Client: The target is a response regulatory domain-containing protein from Pseudomonadota.

Target sequence: MVRNILLIDDSRTELLHMCKFLWRSGYRVRTAQNADEAMQELGKLLPDLILMDVVMPGTNGFSLTRNLARHPQYGKVPVFICSSKNLESDRAWGLRQGALDYFTKPVDTQLLLARIQSLA

Starting minibinder: MSRSRAERRAERAFRRNSEIYRQLVRLVPEGFPEVRAALAAAPSVDPDELDRMIDQVLAYLKRQEARQ

Predicted complex (target, then binder):
């Protein structure tokens, strides 16, 4: 059952919006605005799920997803990509990097919640 | 500022998750001190009221992004 979520996104607006939704849905949420912060949070407590934005200055979220998937410990954590990139090729690329699912922004929060609950 | 034992126990349990609220507070601009204060006191604040406060911050942030 998913209880702890790490949300990785450089946008204050997107972080606050998603944190509010997930918190109200009963999840414990931690945030990271770049790869360094994400690695710090992963080292403190392994989350049950990562929500990954791919458009971040200084951090390629597709590359970060691949790096996490290859990590001997962190690669066990499912990753959902949440991105404004909405082409089928973007989705295919994200899944190839190891993401378990791909959501286009604006994220359908009810669909996201249902998908998170399916990971139990 | 007096609190019951039940409220202090609830606050201690909630403070074990204090990183969550700390991260939410840092996302709120300084122009919204009432929202930052409500997040710091979240166990004692009506969740629906907190939700409306956060929506005010989101509306502001979206307007700031539209200027860029």
């Amino acid at each position: 059952m998913v209880r702890n979520i790490l949300l990785i996104d450089d946008s204050r607006t997107e972080l606050l919006h998603m944190c509010k939704f997930l918190w109200r849905s009963g999840y414990r949420v931690r945030t990271a605005q770049n790869a360094d912060e994400a690695m710090q949070e992963l080292g403190k407590l392994l989350p049950d799920l990562i929500l990954m934005d791919v458009v971040m200055p200084g951090t390629n979220g597709f590359s970060l997803t691949r790096n996490l998937a290859r990590h001997p410990q962190y690669g066990k954590v499912p990753v959902f990509i949440c991105s404004s990139k909405n082409l089928e090729s973007d989705r295919a690329w994200g899944l190839r990097q190891g993401a378990l699912d791909y959501f286009t922004k604006p994220v359908d929060t009810q669909l996201l919640l249902a998908r998170i609950q399916s990971l139990a | 500022m007096s609190r019951s034992r039940a409220e202090r126990r609830a606050e201690r349990a909630f403070r074990r998750n204090s990183e969550i609220y700390r991260q939410l507070v840092r996302l709120v601009p300084e122009g919204f001190p009432e929202v930052r204060a409500a997040l710091a006191a979240a166990p004692s604040v009506d969740p629906d009221e907190l939700d409306r406060m956060i929506d005010q911050v989101l509306a502001y942030l979206k307007r700031q992004e539209a200027r860029q």

Consultant: Every structure and binding effect discussed here is computed rather than measured.

Client: The first round makes D48A+D55G in the binder's third helix. What happens?

Consultant: Computed binding goes down. D48 loses its salt bridge to target R24, and D55 its bridge to target K20. Removing acids beside these basic residues probably hurts, and glycine may also loosen the helix. The starting design remains the current lead.

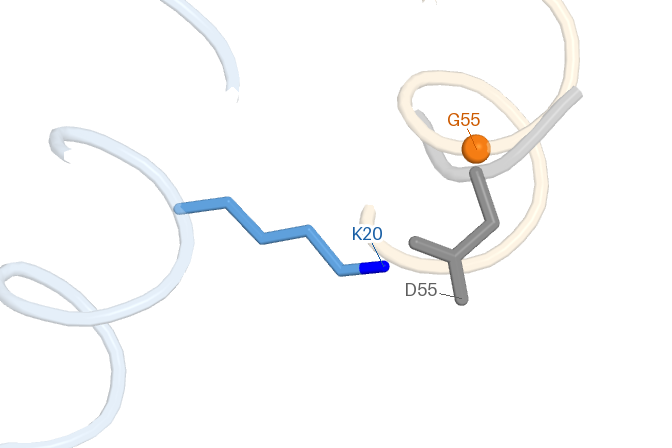
D55G beside target K20, with the old side chain gray, the new residue orange and the target blue. In every panel, a dashed line is a polar contact in that particular model; some don't hold up in repeat predictions, and the text doesn't count them.

Client: What about L27W+P29Q, in the first helix and the following loop?

Consultant: This is expected to be a far weaker binder, with no reliable bound arrangement. L27 normally nestles against target R12, L15 and L16, while P29 only grazes R12. Tryptophan may be too bulky there, though losing proline could also matter.

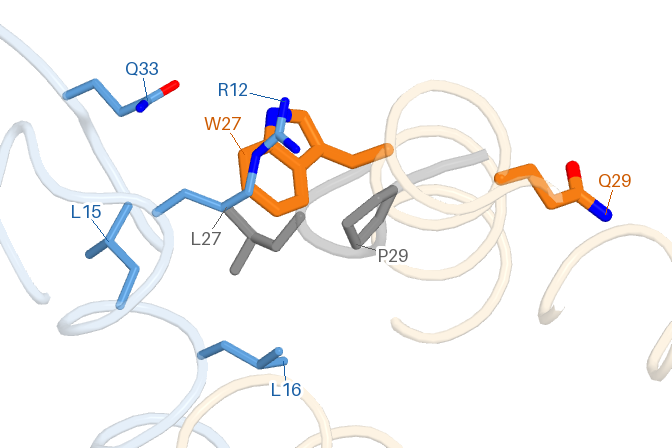
L27W+P29Q laid onto the earlier pose, with target R12, L15, L16 and Q33.

Client: And R15E+V45S, in the first helix and a loop?

Consultant: The pair is predicted to strengthen binding and becomes the current lead. Neither old residue holds the target; E15 now brushes target R28, and S45 stays clear. Elsewhere, binder R26 and E30 gain salt bridges to target E41 and R12 respectively, while binder D48 loses its bridge. The benefit may be indirect.

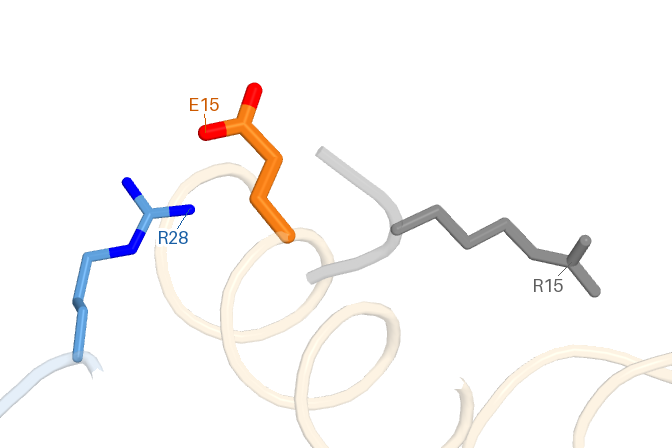
R15E near target R28.

Client: Next is R26H+E30D, around the end of the first helix.

Consultant: Computed binding falls. R26 bridges to target E37 and E41 and hydrogen-bonds to the T31 backbone, whereas histidine hardly reaches that patch. The shorter D30 loses the bridge to target R12. Both positions plausibly need reach as well as charge.

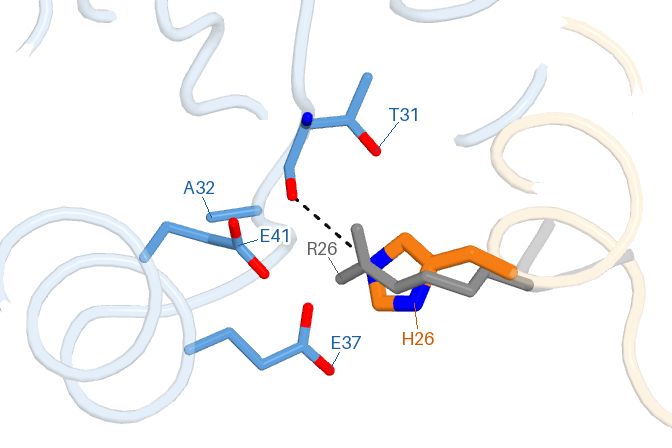
R26H with target T31, A32, E37 and E41.

Client: What if that loop mutation joins another in the first helix, as I20A+E30D?

Consultant: A weaker binder is expected. Alanine gives up most of I20's packing against target W23, and D30 again misses target R12. Binder Q23 also lets go of target R30 and T31. Either mutation could be responsible.

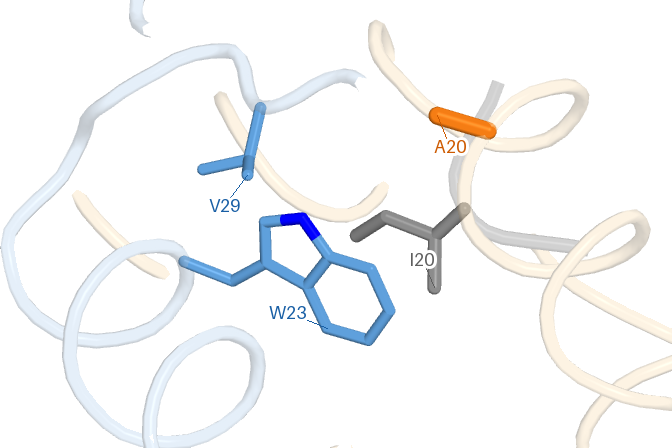
I20A with target W23 and V29.

Client: What does the reversal E15R do alone?

Consultant: Computed binding is about the same, although the glancing contact with target R28 disappears. This suggests that V45S supplies the earlier gain, for reasons the contacts don't reveal. The current lead keeps both E15 and S45.

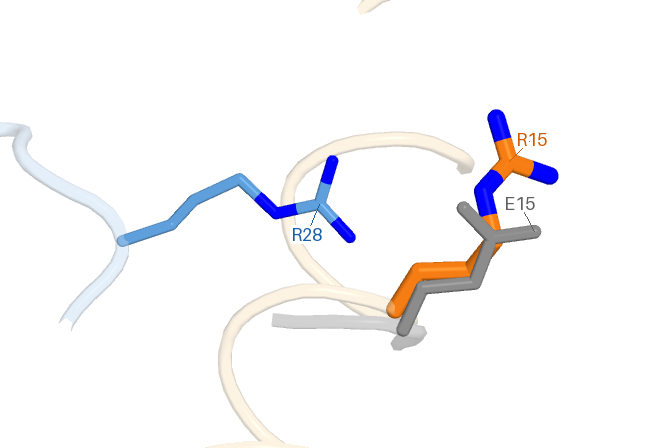
E15R near target R28.

Client: How does I20A+V28I fare, in the first helix and its loop?

Consultant: It is predicted to weaken binding. I28 settles against target L16 where valine only skimmed R12, but A20 leaves target W23, and binder Q23 loses its hydrogen bonds to target T31. Both rounds with I20A hint that a larger side chain helps there, though neither isolates it.

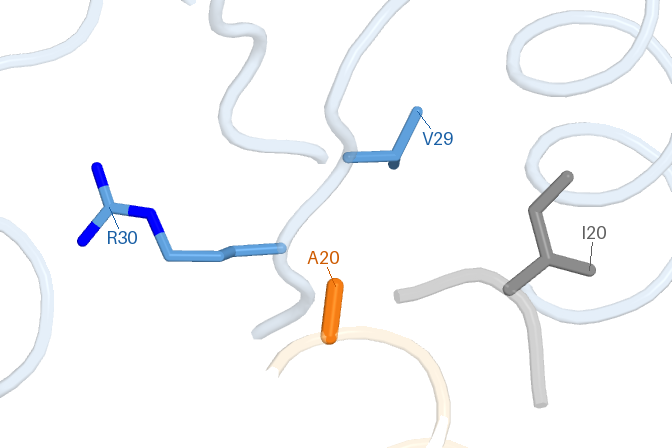
I20A with target V29 and R30, the old binder laid onto the new pose.

Client: And L61N, in the third helix?

Consultant: Computed binding drops sharply, and the binder can no longer be placed with confidence. L61 lies against target R12, whose long side chain offers a nonpolar stem beneath its charge. The smaller, polar asparagine probably cannot replace that packing, and it also suits a helix less well.

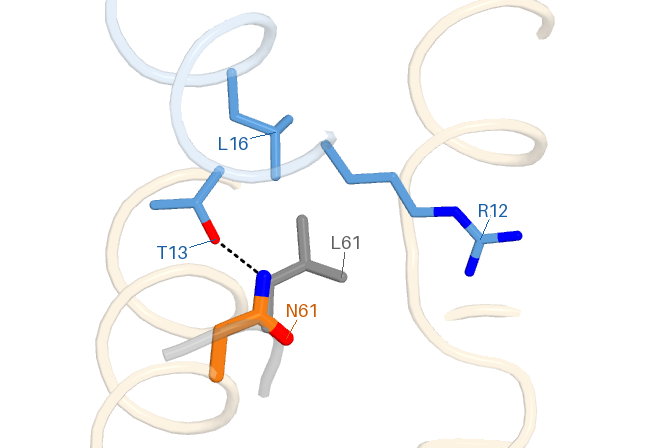
L61N with target R12, T13 and L16.

Client: Back in the first helix, what about E19A+I20E?

Consultant: This variant is expected to be a weaker binder. A19 loses the salt bridge to target R28, which E20 takes over while still touching W23. However, the binder shifts, and its Q23 separates from target R30 and T31. Moving the acid along the helix may preserve the charge pair at the expense of the surrounding fit.

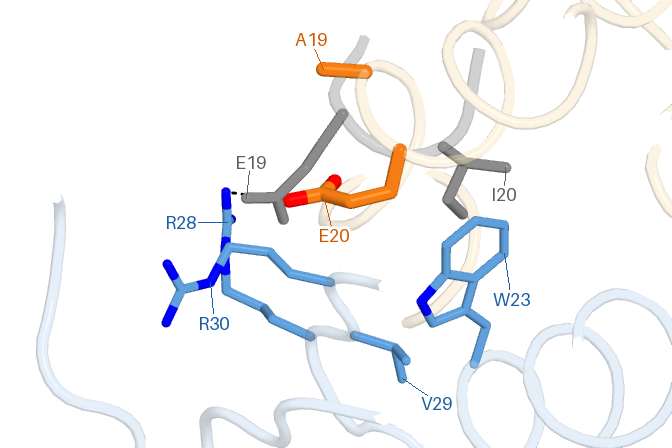
E19A+I20E with target W23, R28, V29 and R30.

Client: The next round is P29W+L61E, in the loop and third helix.

Consultant: It is predicted to weaken binding greatly, leaving no trustworthy pose. P29 has only a marginal contact with target R12, while L61 rests against it. Glutamate might seem a natural partner for arginine, but the result fits L61N in suggesting a need for nonpolar packing. P29W may contribute too.

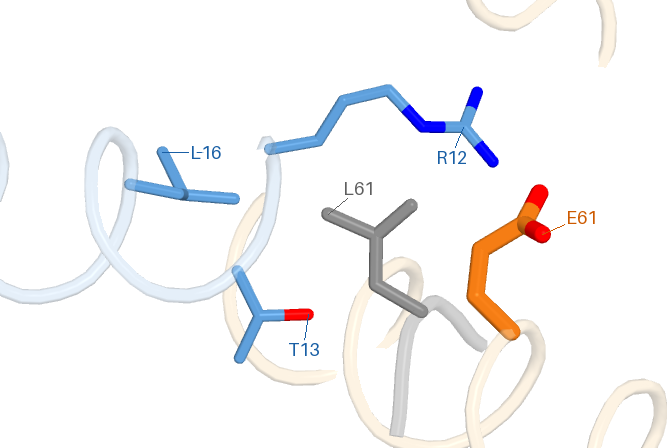
L61E laid onto the earlier pose, with target R12, T13 and L16.

Client: What comes of R16P, in the first helix?

Consultant: Computed binding hardly changes, and the mutation is not kept. Arginine and proline both only graze target W23 in this design, so there seems little contact to lose. Proline usually strains a helix, but no clear penalty appears here.

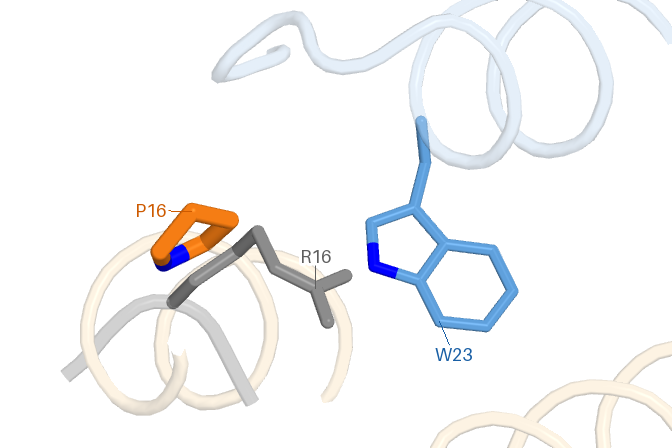
R16P near target W23.

Client: And L24F, further along that helix?

Consultant: It is expected to bind about as well, so L24 stays. Phenylalanine keeps leucine's contact with target L16 and also reaches W23, but binder Q23 and L27 lose hydrogen bonds to target T31 and R12 respectively. The gains and losses may cancel.

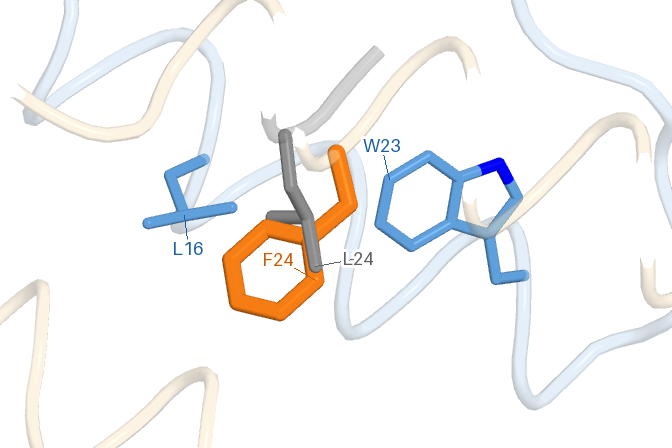
L24F with target L16 and W23.

Client: What about K62R, in the third helix?

Consultant: Predicted binding is essentially level. Lysine leans on target H17, whereas arginine hydrogen-bonds to it. Either long, basic side chain appears acceptable, and the current lead retains K62.

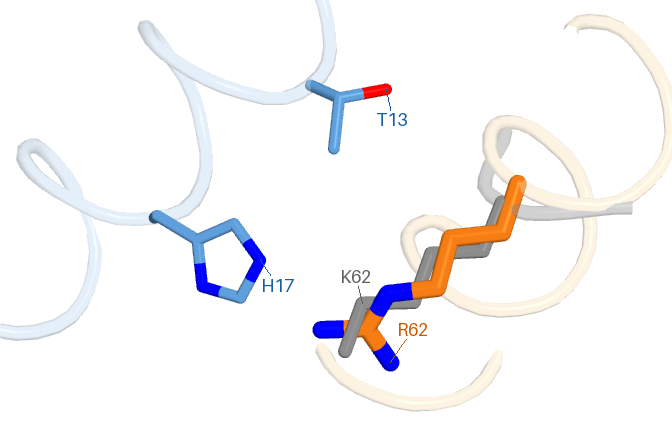
K62R with target T13 and H17.

Client: How about L24A+I54Y, across the first and third helices?

Consultant: Computed binding goes down steeply, with no dependable model of the complex. L24 and I54 both cover target L16, and I54 also meets target K20 and W23. Alanine may leave a gap and tyrosine may crowd its neighbours, but their effects can't be separated.

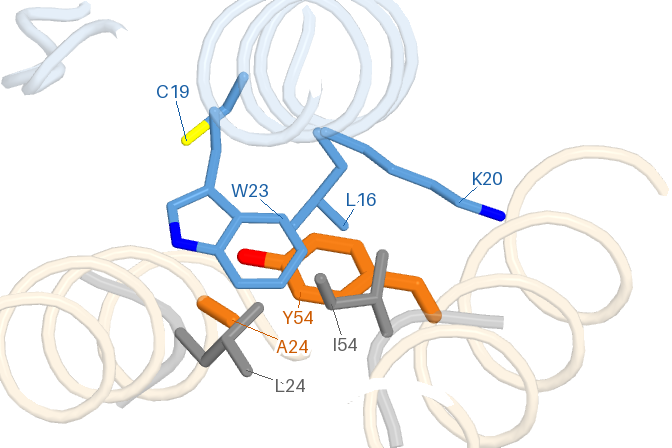
L24A+I54Y with target L16, C19, K20 and W23.

Client: What does L27A do by itself, in the first helix?

Consultant: The result is expected to be a much weaker binder. The backbone hydrogen bond to target R12 survives, but leucine's packing against target R12, L15 and L16 vanishes. As a lone mutation, this points to the hydrophobic side chain as an anchor.

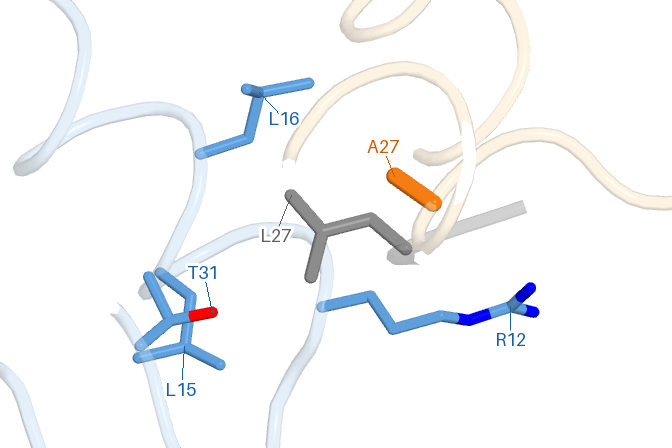
L27A with target R12, L15, L16 and T31.

Client: And D51E, in the third helix?

Consultant: Computed binding goes up, making this the current lead. Aspartate bridges only to target R24. Glutamate, a methylene longer, bridges to both K20 and R24 and lies against K20 and W23, so added reach probably explains the gain. In the first helix, binder R16 gains a hydrogen bond to the target's G26 backbone, and binder R12 meets target R3.

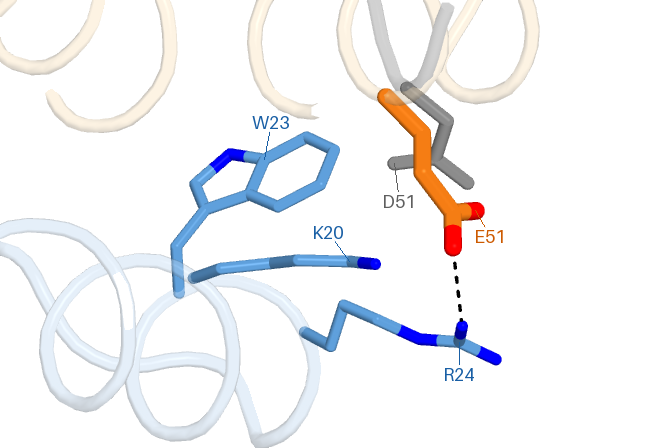
D51E with target K20, W23 and R24.

Client: Next comes R12I+L58P, in the binder's first and third helices.

Consultant: These mutations are predicted to weaken binding severely, and no convincing pose remains. Replacing binder R12 removes a like charge near target R3, which could in principle help. But L58 sits against target L16 and H17, and proline may disrupt both that packing and the helix.

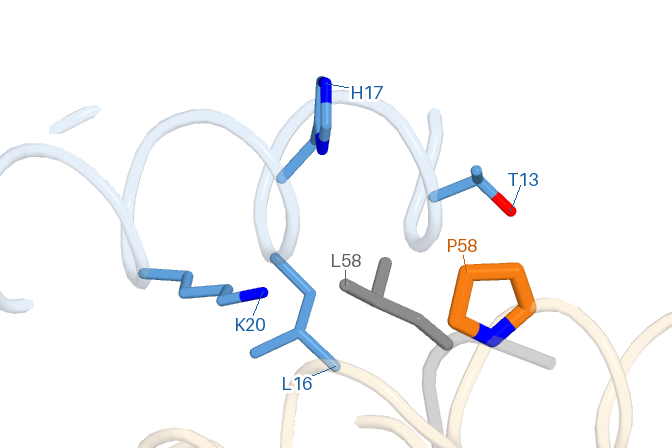
L58P laid onto the earlier pose, with target T13, L16, H17 and K20.

Client: What about E15S+E51Y, in the same helices?

Consultant: A weaker binder is expected. Tyrosine still contacts target K20, W23 and R24 but cannot form glutamate's salt bridges. Position 15 merely brushes target R28 either way and tolerates arginine in an earlier round, so the lost charge at 51 is the likelier cause.

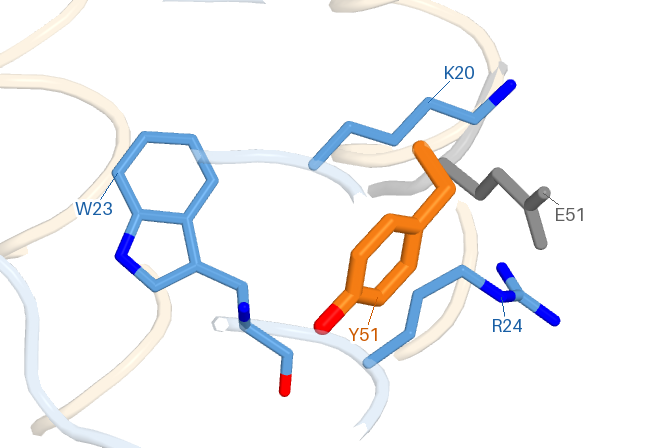
E51Y with target K20, W23 and R24.

Client: And R16L, in the first helix?

Consultant: Computed binding declines. In the current lead, R16 stretches along target W23, G26, Y27 and R28, hydrogen-bonding to the W23 and G26 backbones. Leucine keeps only the R28 contact. The neutral R16P round comes before R16 is so engaged, which suggests that this position's value depends on the rest of the design.

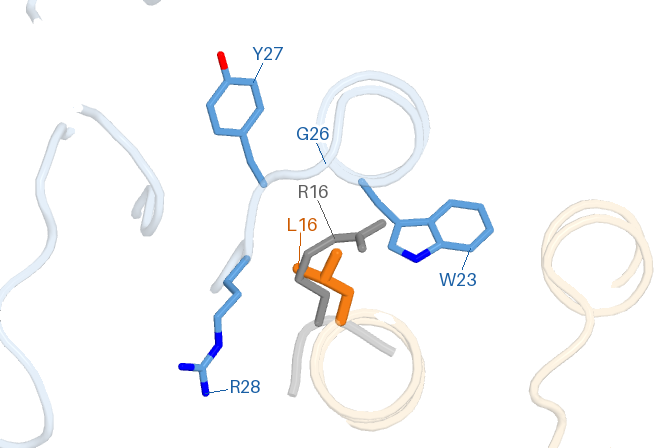
R16L with target W23, G26, Y27 and R28.

Client: Which design comes out best overall?

Consultant: The one carrying R15E+V45S+D51E. It is expected to be a far stronger binder than the start, and its interface is modelled with confidence.

Final sequence: MSRSRAERRAERAFERNSEIYRQLVRLVPEGFPEVRAALAAAPSSDPDELERMIDQVLAYLKRQEARQ

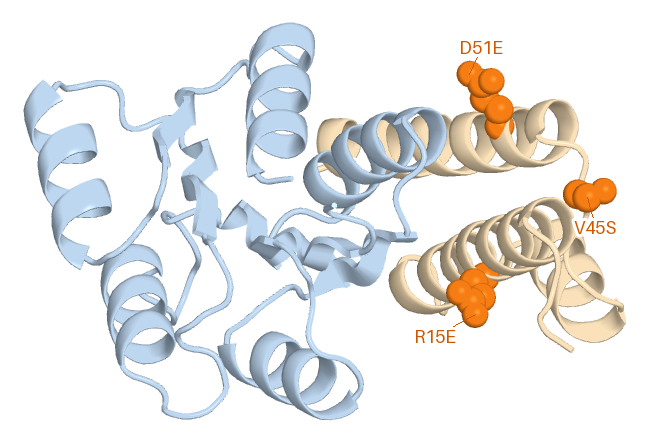
The final complex, with the target pale blue, the binder pale orange and side chains that differ from the start as orange spheres.

Client: So what does this target want from a binder?

Consultant: The predictions favor a hydrophobic face against the target helix running from R12 to R24. Binder L27 and L61 have the clearest support, while evidence for I20, L24, I54 and L58 comes from contacts and paired mutations.

Around that face, they favor long side chains with complementary chemistry. Glutamate at binder position 51 reaches target K20 and R24, and arginine at 16 then bonds to the target backbone. Binder E19, E30 and D55 pair with target R28, R12 and K20 respectively. Binder Q23 and R26 hydrogen-bond to target T31, with R26 also bridging to target E37. Serine at binder position 45 seems helpful without a steady contact.

They disfavor shrinking the hydrophobic anchors or making them polar, and shortening or neutralizing the salt-bridging residues. Large aromatics at 27 or 54 and proline at 58 also look risky, although each appears only alongside another mutation.